# Fitting a nanobody to a helix of YdaF

How does a protein grip a surface where oily and charged side chains sit side by side? Covering hydrocarbon is favorable, but stripping water from a charge is costly. Our nanobody faces this problem on a helix of YdaF, a putative ribosomal N-acetyltransferase from Gammaproteobacteria.

Target: MSVEISLLSVSDVTELLAFELENRGWFEQFVEPRGDDFYTPDSVKAQILEFLLLHRCGEMYPMLIRDQHGNICGRINIHRINREKKSGELGYRVGQSFVSKGIASQAVEKFMAFLASESALDSVTAYVLTGNTGSEKVLQKNGFNKVDNIINYSSLHGELRDAVKYVRGLI

Starting nanobody: QVQLQESGGGLVEAGGSLRLSCLGSGLLGIVETMGWFRQAPGKEREFVASIPLDSGTTNYADSVKGRFTISRDNAKNTVYLQMSSLKPEDTAVYYCAGLTTTGEVVWGQGTQVTVSS

Predicted structure:
Amino acid sequence: MSVEISLLSVSDVTELLAFELENRGWFEQFVEPRGDDFYTPDSVKAQILEFLLLHRCGEMYPMLIRDQHGNICGRINIHRINREKKSGELGYRVGQSFVSKGIASQAVEKFMAFLASESALDSVTAYVLTGNTGSEKVLQKNGFNKVDNIINYSSLHGELRDAVKYVRGLI
Amino acid sequence: QVQLQESGGGLVEAGGSLRLSCLGSGLLGIVETMGWFRQAPGKEREFVASIPLDSGTTNYADSVKGRFTISRDNAKNTVYLQMSSLKPEDTAVYYCAGLTTTGEVVWGQGTQVTVSS
Repeated sequence: MSVEISLLSVSDVTELLAFELENRGWFEQFVEPRGDDFYTPDSVKAQILEFLLLHRCGEMYPMLIRDQHGNICGRINIHRINREKKSGELGYRVGQSFVSKGIASQAVEKFMAFLASESALDSVTAYVLTGNTGSEKVLQKNGFNKVDNIINYSSLHGELRDAVKYVRGLI
Repeated sequence: QVQLQESGGGLVEAGGSLRLSCLGSGLLGIVETMGWFRQAPGKEREFVASIPLDSGTTNYADSVKGRFTISRDNAKNTVYLQMSSLKPEDTAVYYCAGLTTTGEVVWGQGTQVTVSS
């Protein structure tokens, strides 16, 4: 199974909304809920426009993951770019019906190659909540190395969660 | 062509309020979304807030949520940033920016906001 990654577009609003709504319960197991107001065409369009503005300002790479049939499988991003250090933070999510280490791993592989050729970044960081062995395997397979444990990294459903920090060089 | 001009910056005590304005010319049909960014001396520029010109749906950086409000008046070609509960760390030059339908960003010249303790 092959994947394609592409920059987010305003033309994606309807399809992206459907994807996010279909997978809402799945994603909320791993990240803080966005709230009911997000799940409208206007809010999804507003996020796309915000991310494209950030992208043009050198602060984000907001990408979609599509399968060989053109279906949205997930999202993959670089955010929190530090221009002085030439580093950025990787994040991704894959829809429940597309849960396969092959899809996420391929998307990360292609994205790292894209960043090495098309960006000024020297390195990529990623954070994985403690216990998420699937994401850790995806990162390790793609050349990321564990560099730290972060206590109380984020809040989920009112509880603080630890994370593992990973880093990969692009050169 | 789109031109942007900020105003409303100044010196304010911590806990105070300011309202920034971004007057644009040539926005209709050309600019899809407007945003505010800020840059403190010696720091990287950072995103503050954004608003599409065809809807009222707003987005904020976590550091300003609940304190800042972005809004627009399309009839006046103006985007506002209402800043409340200001802190010394909000001190920066504030810039408005517009994302065009062709994917380009247009910047204003900036307005200084200084928050004294």

Numbering is sequential along each chain, not by an antibody scheme. The target presents Ala46, Leu49, Leu52, Leu53, Leu54 and Cys57 among the charged Asp42, Lys45, Glu50, Arg56 and Glu59. Every structure here is predicted, and every binding outcome is computed from those structures, not measured. Each step modifies the parent, the best design so far.

## Step 1

Q: What happens with lysine in place of Ser55 in CDR2 and isoleucine in place of Leu99 in CDR3?

A: Predicted affinity decreases sharply. In the parent, Ser55 grazes the target's Asp42, and Leu99 rests on the target's Leu52 and Leu53. The variant cannot be placed reliably, so contacts cannot tell us which substitution is responsible.

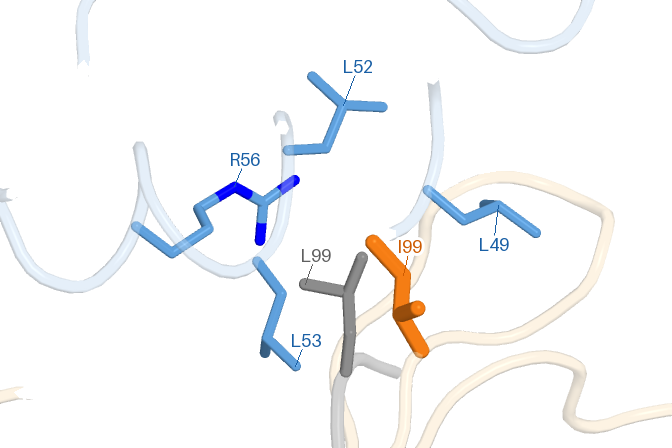
Isoleucine (orange) in place of Leu99 (gray), with target Leu49, Leu52, Leu53 and Arg56 in blue. Dashes in these pictures mark polar contacts in a single prediction; a bond that most other predictions lack is treated as absent in the text.

## Step 2

Q: What about proline in place of Gly35 in CDR1, with glutamate in place of Asp54 in CDR2?

A: The pair is predicted to diminish binding greatly. Proline reaches target Leu53 and Leu54, while position 54 trades a salt bridge to target Lys45 for contact with Ser43. The binder shifts and CDR1 leaves target Leu49, perhaps because proline needs more room than glycine.

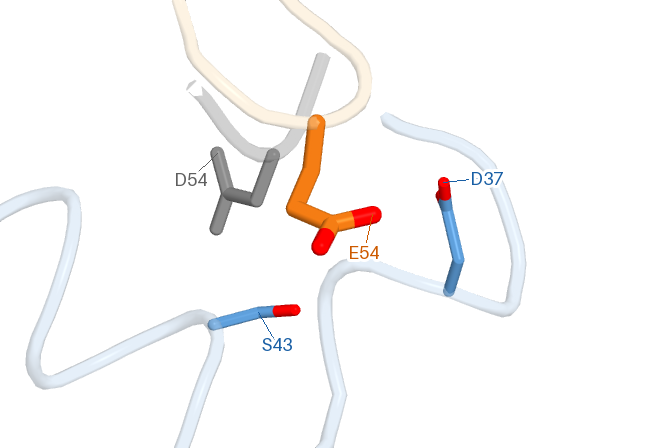
Glutamate in place of Asp54 near target Asp37 and Ser43, with the parent overlaid on the new pose.

## Step 3

Q: Suppose we put valine in place of Asn59 in CDR2 and tryptophan in place of Leu99?

A: Predicted affinity decreases steeply. The parent's side chains meet target Glu50 and the Leu52–Leu53 pair, respectively. Tryptophan may be too bulky, but without a trustworthy pose that remains a guess.

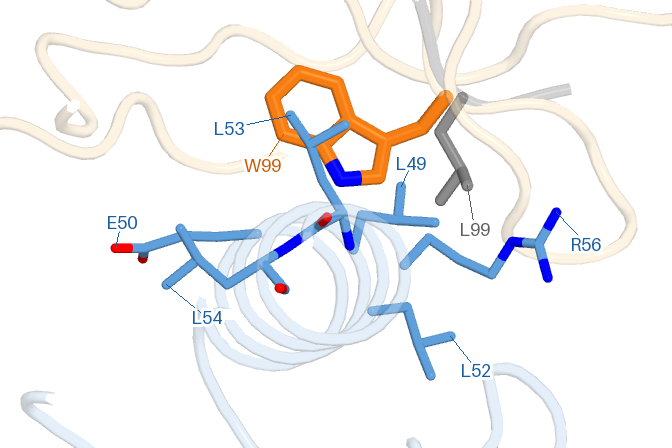
Tryptophan in place of Leu99, overlaid on the parent's pose near target Leu49, Leu52 and Leu53.

## Step 4

Q: How does leucine in place of Glu32, in CDR1, fare?

A: It is predicted to boost binding. Both side chains lie against target Leu49, so the partner stays and the chemistry changes. Leucine probably covers this nonpolar spot without the cost of dehydrating a carboxylate. This variant becomes the parent.

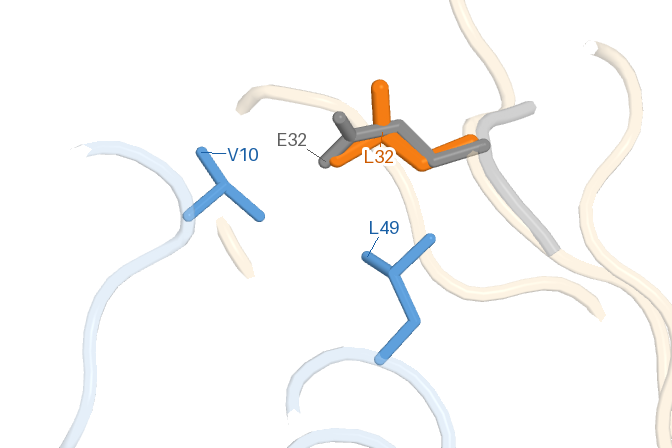
Leucine in place of Glu32, with target Val10 and Leu49.

## Step 5

Q: What follows from valine in place of Thr57 in CDR2 and leucine in place of Gly103 in CDR3?

A: Predicted affinity increases. Valine swaps threonine's hydroxyl for a methyl, keeps contact with target Ser43 and Ala46, and adds Asp42. Position 103 retains its backbone hydrogen bond to target Arg56. We cannot divide the credit, and both substitutions carry forward.

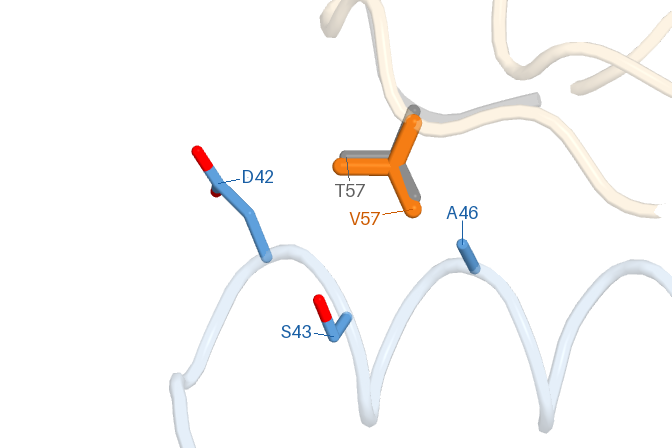
Valine in place of Thr57, with target Asp42, Ser43 and Ala46.

## Step 6

Q: And asparagine in place of Leu99, with histidine in place of Leu103?

A: A large decrease in predicted affinity follows. Leu99 spans target Leu52, Leu53 and Arg56, whereas asparagine keeps only Leu53. Histidine still hydrogen-bonds to Arg56, so lost nonpolar cover at 99 seems the likelier cause.

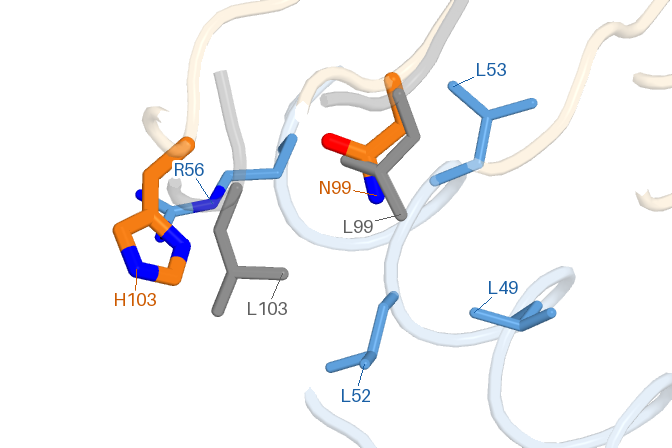
Asparagine in place of Leu99 and histidine in place of Leu103, with target Leu52, Leu53 and Arg56.

## Step 7

Q: What do you expect from asparagine in place of Asp54 and, in CDR3, aspartate in place of Val105?

A: Together they are predicted to diminish binding severely. Position 54 loses its salt bridge to target Lys45. Aspartate at 105 gains one to target Arg56 but gives up valine's contacts with Leu53 and Cys57. The new ion pair apparently cannot repay these losses.

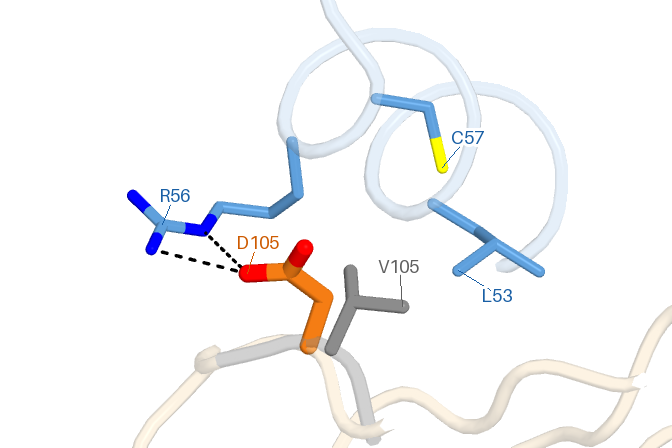
Aspartate in place of Val105, with target Leu53, Arg56 and Cys57.

## Step 8

Q: Within CDR2, what about threonine in place of Ser50 and arginine in place of Pro52?

A: Predicted affinity decreases greatly. Threonine meets target Glu50 more fully. Arginine keeps proline's contacts with target Ala46 and Leu49 and pairs with Asp42, but approaches the positive Lys45, whose bridge to binder Asp54 disappears. Repulsion and crowding may outweigh the gains.

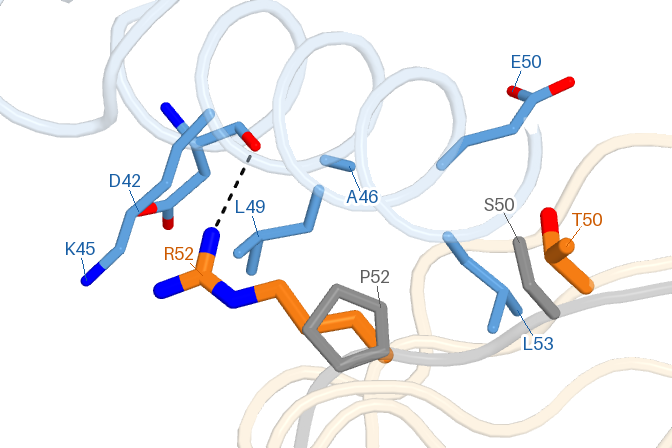
Threonine in place of Ser50 and arginine in place of Pro52, with target Asp42, Lys45, Ala46 and Glu50.

## Step 9

Q: What does arginine in place of Ser55 do alone?

A: It is predicted to diminish binding. Arginine preserves serine's contact with target Asp42 and adds a salt bridge, so the contacts do not explain the result. Possibly an exposed ion pair earns too little to pay for immobilizing a long side chain.

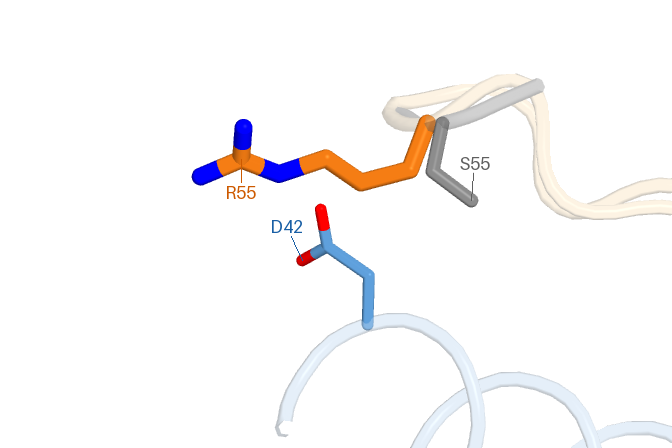
Arginine in place of Ser55, with target Asp42.

## Step 10

Q: And the opposite charge, aspartate in place of Ser55?

A: Predicted affinity decreases sharply. A carboxylate now sits beside target Asp42, and the two presumably repel. Neutral serine outperforms both charges.

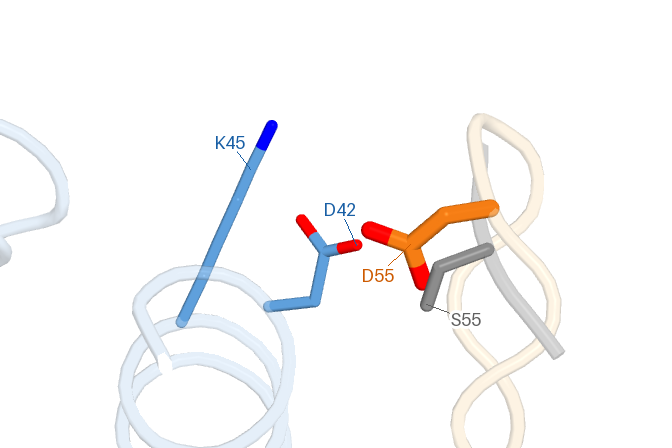
Aspartate in place of Ser55, with target Asp42 and Lys45.

## Step 11

Q: How does aspartate in place of Leu99 fare?

A: This substitution is predicted to diminish binding drastically. The nanobody adopts another pose, with residue 99 leaving target Leu52, Leu53 and Arg56 to pair with Arg80. Because the substitution stands alone, it is our clearest hint that the leucine patch needs a nonpolar partner here.

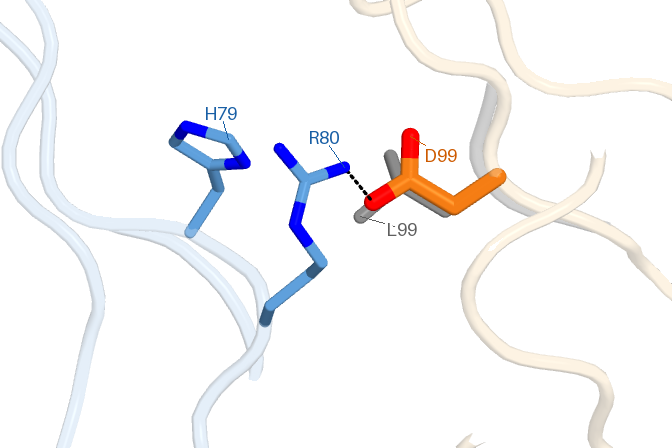
Aspartate in place of Leu99 near target His79 and Arg80, with the parent overlaid on the new pose.

## Step 12

Q: Suppose we put alanine in place of Pro52 and glutamate in place of Asp54?

A: Predicted affinity increases. Alanine keeps target Ala46 but releases Leu49, and the bridge from position 54 to target Lys45 fades to a glancing touch. Elsewhere, binder Ser50 gains a hydrogen bond to target Glu50, and binder Arg45 a salt bridge to target Glu59. The interface may settle better overall, though neither substitution is isolated. Both enter the parent.

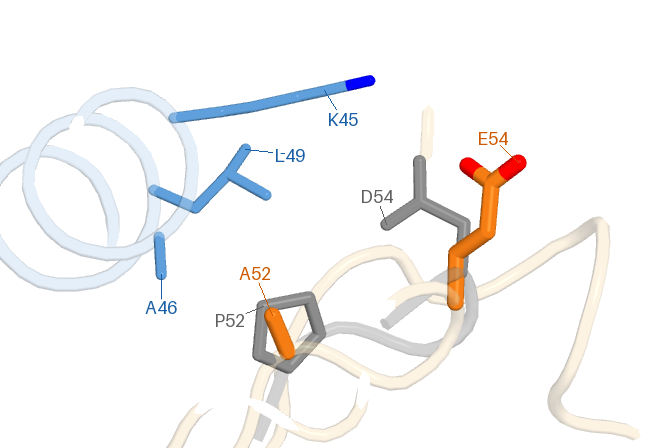
Alanine in place of Pro52 and glutamate in place of Asp54, with target Lys45, Ala46 and Leu49.

## Step 13

Q: What comes of isoleucine in place of Gly35 and glutamate in place of Leu103?

A: Predicted affinity decreases by a wide margin. Isoleucine presses on target Leu53 and Leu54, and glutamate adds a salt bridge to target Arg56. However, binder Thr33 loses target Leu49 and Leu53, suggesting that bulk at 35 displaces a neighbor.

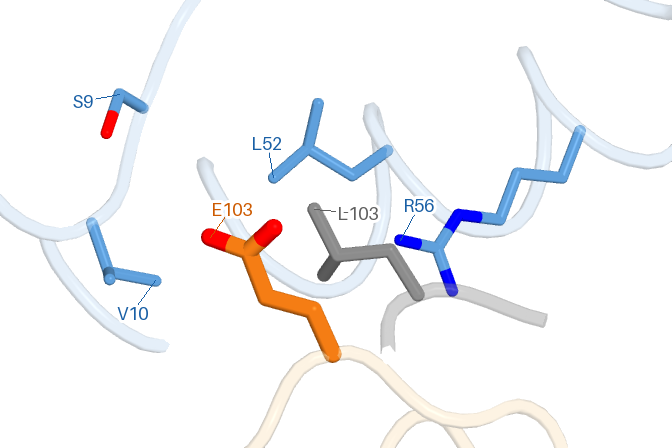
Glutamate in place of Leu103, with target Ser9, Val10, Leu52 and Arg56.

## Step 14

Q: In CDR3, what about arginine in place of Ala97 and tryptophan in place of Leu103?

A: They are predicted to diminish binding. The pose changes: position 97 goes from skimming target Leu53 to pairing with Glu59, and position 103 leaves target Arg56 for a surface including Phe51 and Tyr92. The original arrangement may lack room for these larger residues.

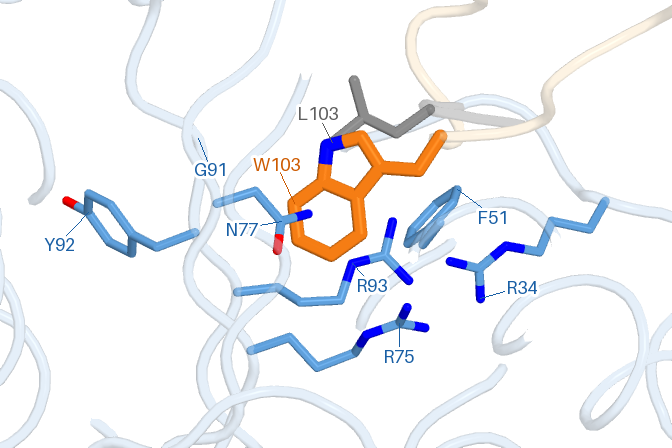
Tryptophan in place of Leu103 near target Phe51, Arg75 and Tyr92, with the parent overlaid on the new pose.

## Step 15

Q: What happens with alanine in place of Leu99 and glycine in place of Val105?

A: We see a steep decrease in predicted affinity. The parent's two side chains together cover target Leu49, Leu52, Leu53, Arg56 and Cys57. Their replacements hardly reach the helix and the binder shifts, as if it has lost a hydrophobic anchor.

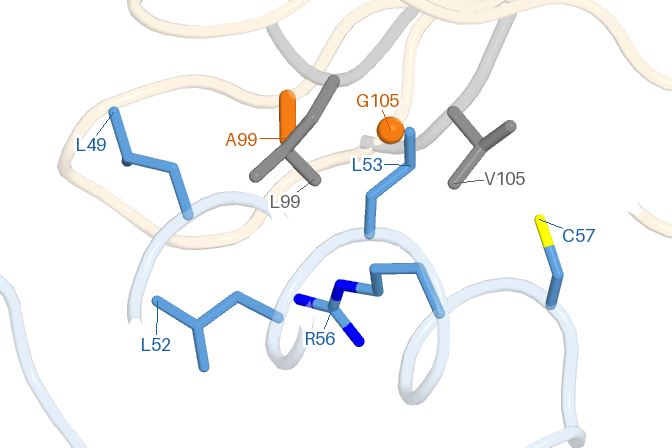
Alanine in place of Leu99 and glycine in place of Val105, with target Leu49, Leu52, Leu53, Arg56 and Cys57.

## Step 16

Q: And arginine in place of Gly35, with histidine in place of Val57?

A: The combination is predicted to diminish binding greatly. In the parent, glycine brushes target Leu53 and valine lies on target Asp42 and Ala46. No dependable pose emerges to explain the loss, though all three replacements of Gly35 accompany large decreases.

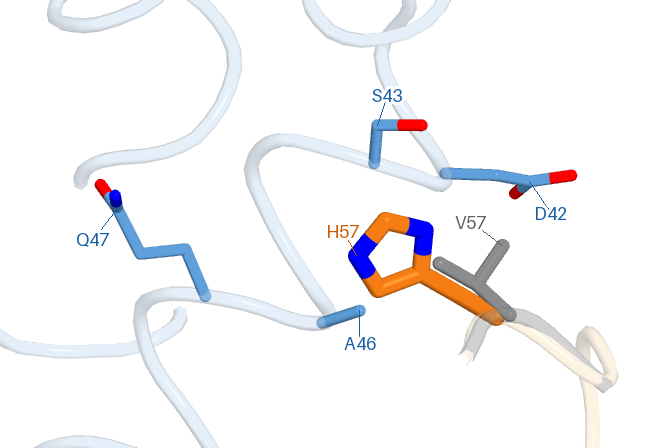
Histidine in place of Val57, overlaid on the parent's pose near target Asp42, Ser43 and Ala46.

## Step 17

Q: What do you expect from threonine in place of Ser50 and leucine in place of Val105?

A: Predicted affinity is essentially unchanged, and the parent stays. Threonine touches target Glu50 without serine's hydrogen bond, while leucine keeps target Arg56 and Cys57 but not Leu53. These conservative substitutions appear tolerated together.

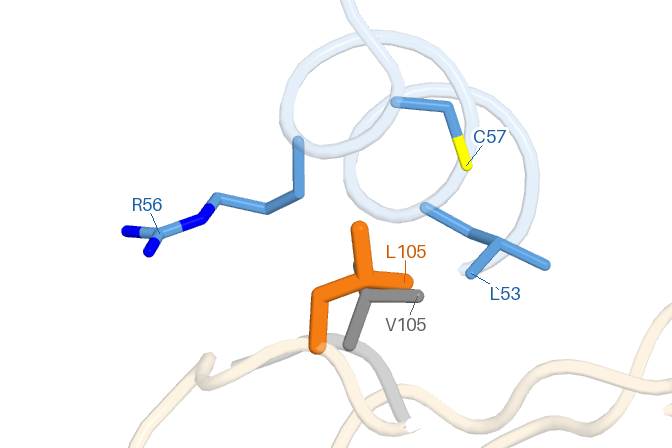
Leucine in place of Val105, with target Leu53, Arg56 and Cys57.

## What this target wants

The best design comes from step 12 and carries Leu32, Ala52, Glu54, Val57 and Leu103. Its modelled interface is confident, and its predicted affinity is far above that of the start.

Final nanobody: QVQLQESGGGLVEAGGSLRLSCLGSGLLGIVLTMGWFRQAPGKEREFVASIALESGVTNYADSVKGRFTISRDNAKNTVYLQMSSLKPEDTAVYYCAGLTTTLEVVWGQGTQVTVSS

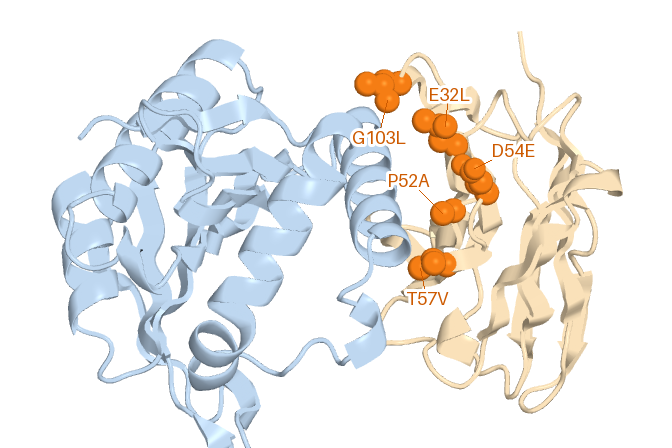
The final complex, with the target pale blue, the binder pale orange and substituted side chains as orange spheres.

The predictions favor medium-sized aliphatic side chains over the target's leucines: binder Leu32 on Leu49, and binder Leu99 across Leu49, Leu52 and Leu53. Valine or leucine serves at 105, and the backbone at 103 holds target Arg56. The binder's Thr33 and framework Phe37, Phe47 and Trp107 complete this cover, while its Glu44 and Arg45 make polar contacts, although no step varies these.

In CDR2, the predictions favor compact, neutral contact residues: Ala52 and Val57 against target Ala46, Ser55 beside target Asp42, and Ser50 and Asn59 hydrogen-bonding to target Glu50. They disfavor charge at 55 or 99 and, on the weaker evidence of paired substitutions, replacing Gly35, putting arginine at 52, or shrinking 99 and 105. They also discourage chasing salt bridges, since every variant whose new side chain forms one has lower predicted affinity.